# Side-chain substitutions in a minibinder for a hydrogenase maturation protease

The target is a hydrogenase maturation protease from Thermoprotei, or possibly one domain of it. The binding site is made of loops that present both hydrophobic and charged side chains.

Target sequence: MSSKIIGVGNTLFGDDGVGFYYAYALRECSKSSVPIVSVETLDYSSLELIEGASNVVFIDAGNPGRLSEPRLFLFEKEELEGIIGNSGVSAVDPHDLSPLQLVYIGYSLGSFGGKAFFLVIPSFRIDIGFGLSRETAEKVFGSLVLLESLVRGLGETLIVDKECFSRKINEKVVYDSSP

Starting minibinder: SEVKEKVRSELRRYAKKAIEAKPPPSELLVRLPAPDEDNELLEEVREAILEVLEEYREEFEANGIPVEVEIVKGGSMADAVKSVLRQLKRIASR

The site includes target L12 and F13, a stretch from D93 to D96, and another from I126 to F130. Nothing here is measured in a laboratory: every structure and outcome is computed. Each mutant is built from, and compared with, the best binder so far, called the reference.

## V to W at position 3

Binder V3, in helix 1, rests against target F130. With tryptophan there, predicted affinity is far lower than that of the reference. The model cannot place the mutant with confidence, so its contacts are unknown. The large indole ring may not fit.

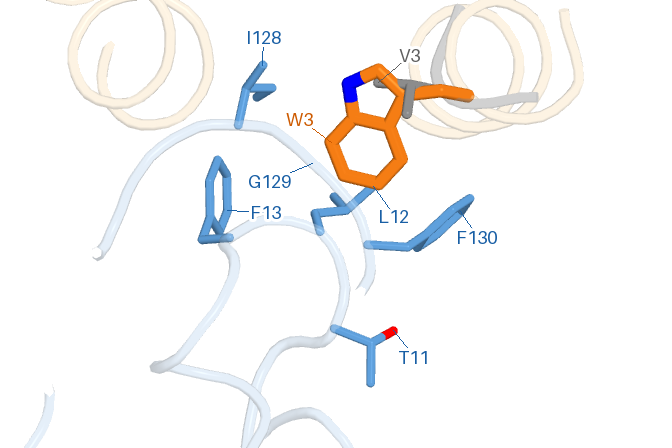
V to W at position 3 near target L12, I128, G129 and F130, with the old side chain gray, the new one orange and target residues blue. Only one of the repeated predictions is pictured each time, with dashes for its possible hydrogen bonds; the text counts only contacts that most of the models share.

## V to I at position 3, N to D at 39, L to D at 42, K to R at 82

Binder V3 contacts target F130, loop residue N39 has no steady partner, L42 in helix 2 grazes target I128, and K82 in helix 3 lies on target F13. Together, the substitutions reduce predicted binding. No reliable pose emerges. A charge replacing L42 could disturb hydrophobic packing, but its effect is not isolated.

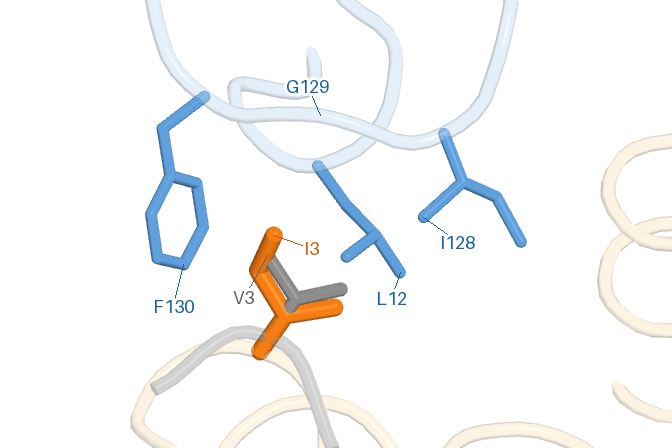
V to I at position 3, with target L12, I128, G129 and F130.

## K to Q at position 6, A to E at 78, V to I at 81, K to A at 89

Binder K6, in helix 1, lies against target L12 and F130. In helix 3, A78 meets target F13, D127 and I128, V81 meets F13, and K89 meets H95. This mutant is expected to fall far behind the reference. Its placement is uncertain. Glutamate near target D127 is one plausible liability, since like charges repel.

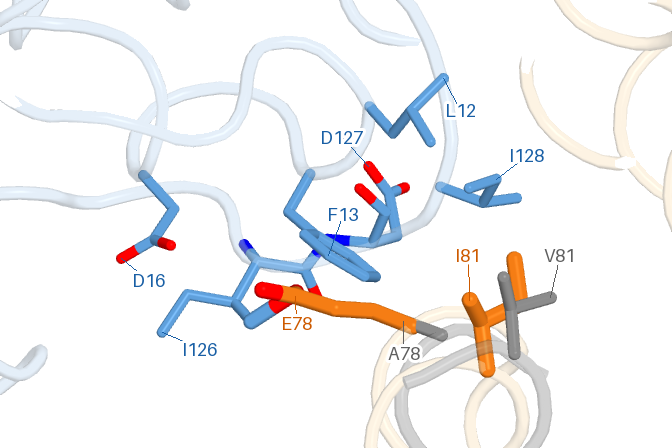
A to E at position 78 and V to I at 81, with target F13, I126, D127 and I128.

## R to Q at position 90

Binder R90, in helix 3, forms a salt bridge with target D93. The prediction for glutamine is little difference. Q90 has no steady contact, while binder M77 gains one with target I128. The bridge appears dispensable here, and the reference is unchanged.

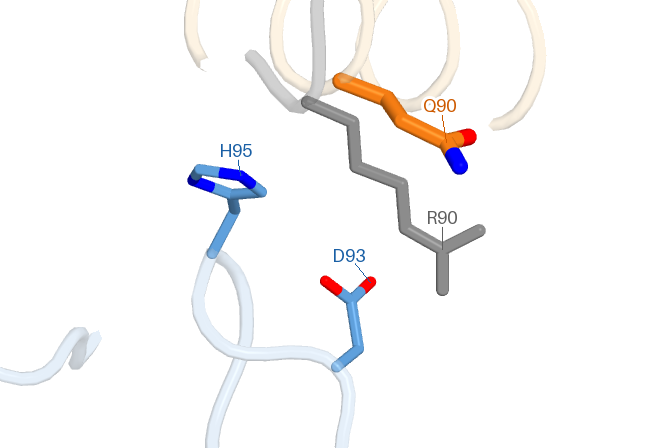
R to Q at position 90, with target D93 and H95.

## A to M at position 78

Binder A78, in helix 3, sits against target F13, D127 and I128. The modelled complex with methionine binds more tightly than the reference. M78 keeps F13 and D127 and reaches I126 in place of I128. Its flexible, nonpolar side chain probably fills space that alanine leaves open. This mutant becomes the reference.

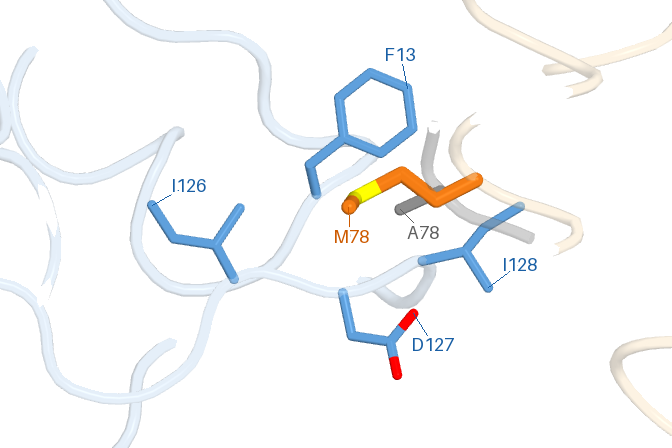
A to M at position 78, with target F13, I126, D127 and I128.

## V to I at position 3, L to D at 41, M to R at 77, R to V at 90

Binder V3 contacts target F130, L41 in helix 2 brushes target I128, M77 in helix 3 packs against I128, and R90 now only grazes target H95. The mutant's computed affinity is far lower. No dependable pose is found. Placing charges beside hydrophobic I128 may be costly, although no single substitution can be blamed.

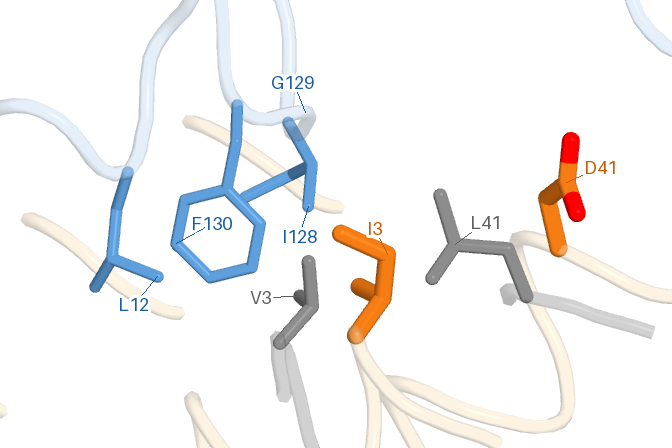
V to I at position 3 and L to D at 41, with target L12, I128, G129 and F130.

## K to V at position 82, R to Y at 86, K to Y at 89, R to S at 90

All four sit in binder helix 3. K82 lies on target F13, R86 packs and pairs its charge with D93, K89 rests on H95, and R90 skims H95. The combination sharply reduces predicted binding. The pose is unresolved. Removing so much positive charge opposite an acidic loop may contribute.

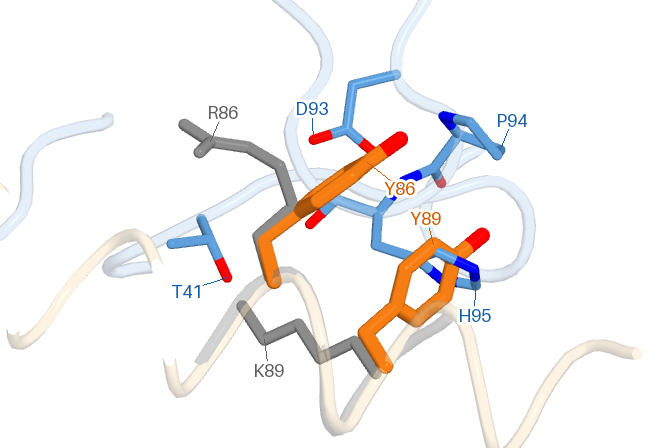
R to Y at position 86 and K to Y at 89, laid onto the reference pose, with target D93, P94 and H95.

## E to D at position 2

Binder E2, in helix 1, leans on target F130. The aspartate mutant should finish about level with the reference, by prediction. D2 keeps the contact and the charge, suggesting that the extra methylene matters little. The reference keeps E2.

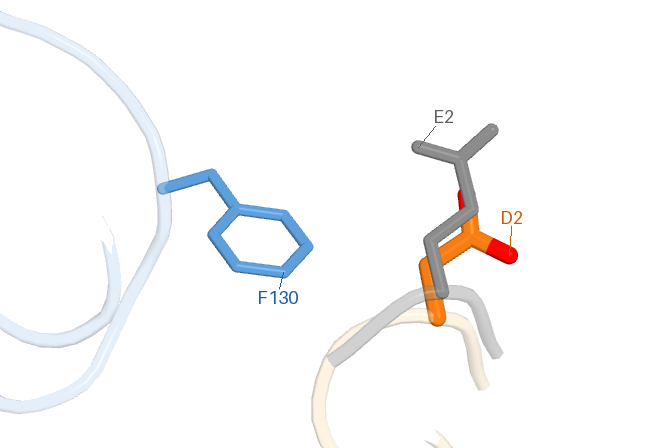
E to D at position 2, with target F130.

## M to I at position 78, V to T at 81, R to H at 86, K to H at 89

Along binder helix 3, M78 contacts target F13, I126 and D127, V81 contacts F13, R86 bridges to D93, and K89 contacts H95. The computed verdict is far worse. No convincing pose is obtained. Shorter side chains and a hydroxyl beside target F13 could each weaken the fit.

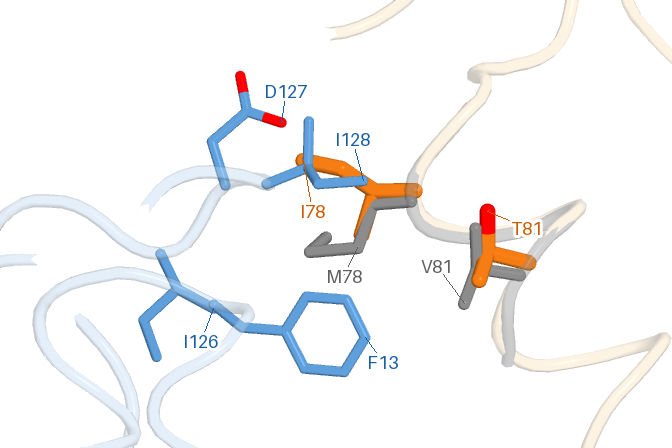
M to I at position 78 and V to T at 81, laid onto the reference pose, with target F13, I126, D127 and I128.

## K to V at position 6, R to P at 86, R to H at 90, S to N at 93

Binder K6 covers target L12 and F130 and here forms a salt bridge with target E40. Binder R86 bridges to target D93, while R90 grazes target H95 and S93, also in helix 3, hydrogen-bonds to it. The mutant is predicted to bind less tightly. It adopts a different pose, in which none of the new residues holds a steady contact. Proline, lacking a backbone NH, may distort helix 3.

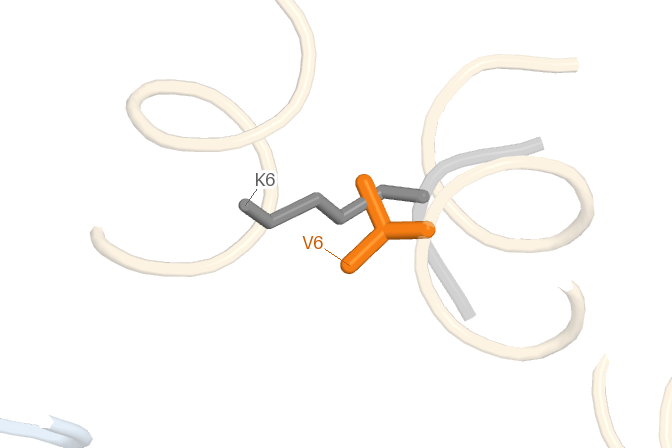
K to V at position 6, with the old binder laid onto the new pose and no target residue close enough to draw.

## L to Q at position 41

Binder L41, in helix 2, makes only slight contact with target I128. With glutamine, predicted affinity is far lower. The mutant has no trustworthy pose. So light a contact does not explain the loss; leucine may also support the binder's own packing.

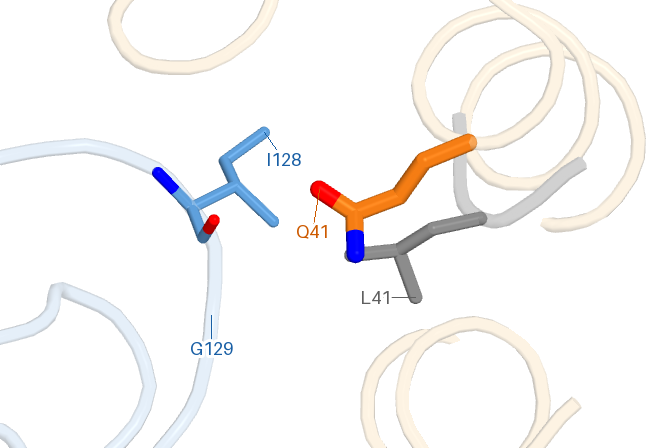
L to Q at position 41, with target I128 and G129.

## V to Y at position 3

Binder V3, in helix 1, still contacts target F130. Tyrosine greatly boosts predicted binding. Y3 packs against target L12, I128, G129 and F130 and hydrogen-bonds to the backbone of L12 and G129. Binder L41 now packs against I128, while V45 loses its hold there.

Because tryptophan fares so poorly, aromatic bulk alone cannot explain the gain. A narrower ring tipped with a hydroxyl probably satisfies both the shape of the site and its backbone polar groups. This mutant becomes the reference.

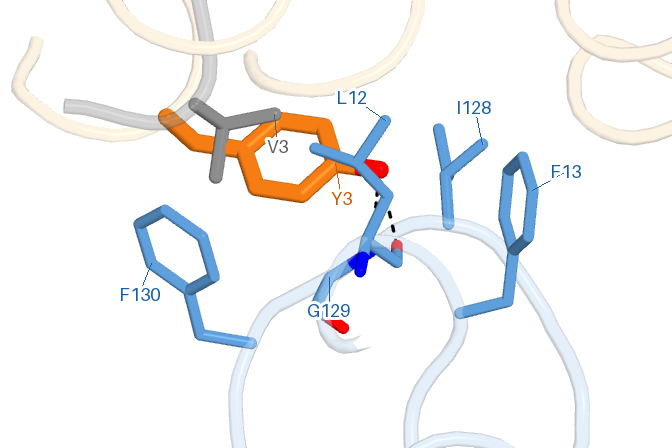
V to Y at position 3, with target L12, I128, G129 and F130.

## K to F at position 6, V to M at 7, M to W at 78, K to S at 89

In binder helix 1, K6 contacts target L12 and F130, and V7 brushes L12. In helix 3, M78 meets target F13, I126 and D127, and K89 meets H95. This mutant is expected to trail the reference by a wide margin. The model settles on no firm pose. Rigid rings may crowd spaces that suit flexible chains, though the causes cannot be separated.

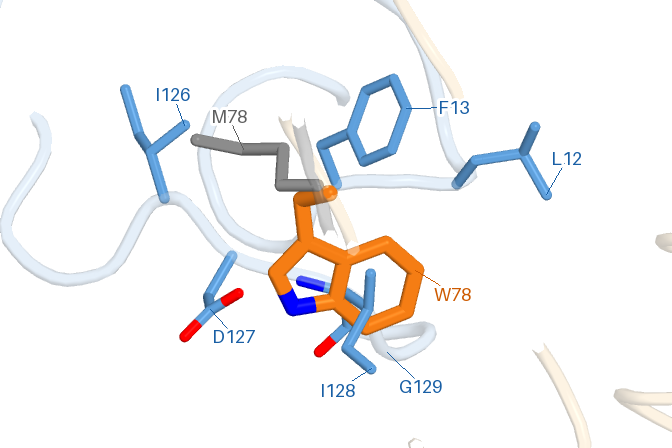
M to W at position 78, laid onto the reference pose, with target F13, I126, D127 and I128.

## R to L at position 86

Binder R86, in helix 3, packs against target D93 and forms a salt bridge with it. The prediction for leucine is far worse. L86 instead contacts target H95 and D96. Losing the charge pair may matter in this sequence, though the contacts alone do not establish that.

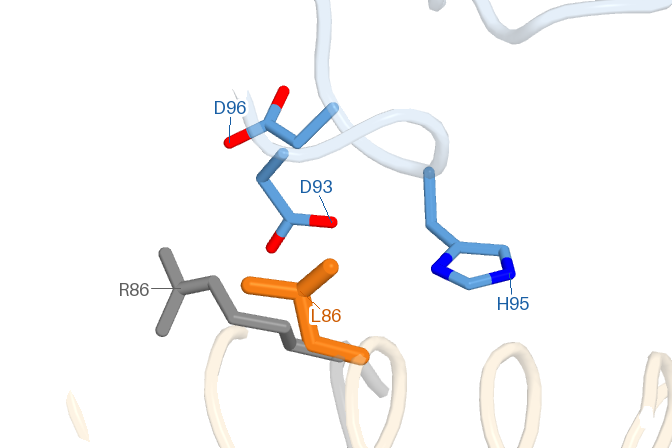
R to L at position 86, with target D93, H95 and D96.

## K to Q at position 17, P to L at 24, L to K at 29, R to L at 86

Binder K17 in helix 1, P24 in a loop and L29 in strand 1 have no steady target contacts, while R86 bridges to target D93. The modelled complex binds more tightly than the reference. L86 packs against target D93 and H95, and the other three remain off the interface.

Since leucine alone is so unfavorable, the outcome depends on one or more of its companions, perhaps through the binder's fold. The contacts do not show how, but the salt bridge is evidently not indispensable. All four substitutions enter the reference.

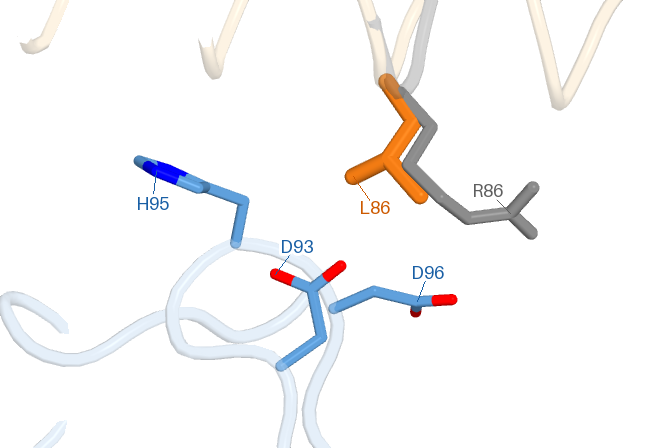
R to L at position 86 in the combined mutant, with target D93, H95 and D96.

## S to A at position 93

Binder S93, in helix 3, hydrogen-bonds to target H95. With alanine, computed affinity is about the same. A93 packs against H95 instead, suggesting that the hydrogen bond adds little. The reference keeps serine.

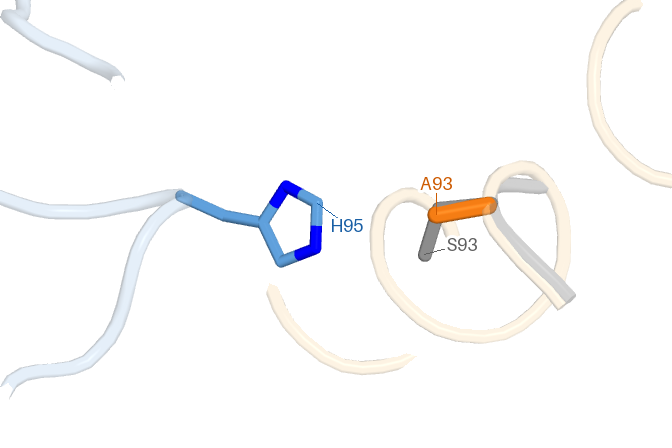
S to A at position 93, with target H95.

## V to F at position 45

Binder V45, in helix 2, lightly touches target I128. Phenylalanine greatly reduces predicted binding. The binder shifts to another pose, with F45 against target F130 and P179. The ring is probably too large for the original arrangement.

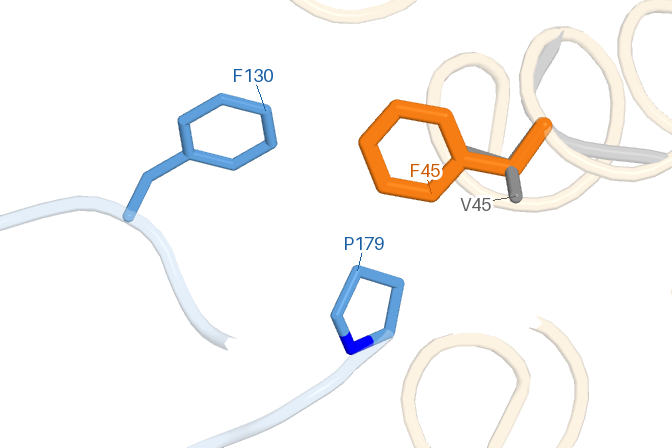
V to F at position 45, with the old binder laid onto the new pose and target F130 and P179 drawn.

## What the target wants from a binder

The best design carries Y3, Q17, L24, K29, M78 and L86. Its predicted binding is far better than that of the starting minibinder, and its interface is modelled with confidence.

Final minibinder: SEYKEKVRSELRRYAKQAIEAKPLPSELKVRLPAPDEDNELLEEVREAILEVLEEYREEFEANGIPVEVEIVKGGSMMDAVKSVLLQLKRIASR

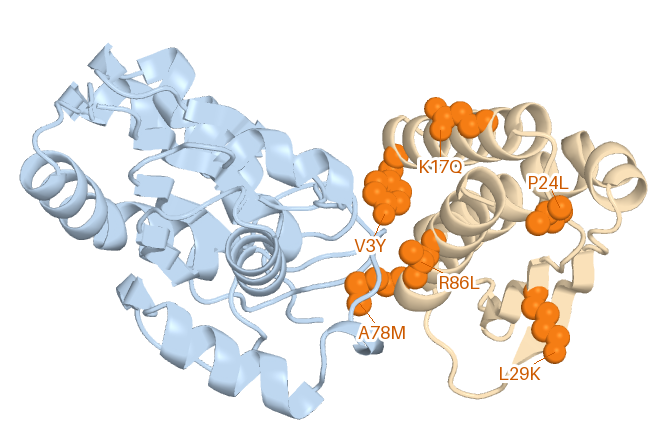
The final complex, with the target pale blue, the binder pale orange and side chains that differ from the start as orange spheres.

The predictions favor close packing around target L12, F13 and I126 to F130. Binder position 3 is best served by tyrosine, which combines ring packing with backbone hydrogen bonds, and position 78 by flexible, nonpolar methionine. Position 41 prefers leucine to glutamine, and position 45 valine to phenylalanine. Binder K6, M77, V81, K82 and K89 complete the interface, but their individual requirements remain untested.

Opposite target D93 and H95, the predictions favor arginine at binder position 86, or leucine when Q17, L24 and K29 accompany it. Binder positions 2, 90 and 93 tolerate aspartate, glutamine and alanine, respectively. The substitutions to avoid are tryptophan at 3, glutamine at 41, phenylalanine at 45 and leucine at 86 on its own. Every mutant that replaces several interface residues at once also loses predicted affinity.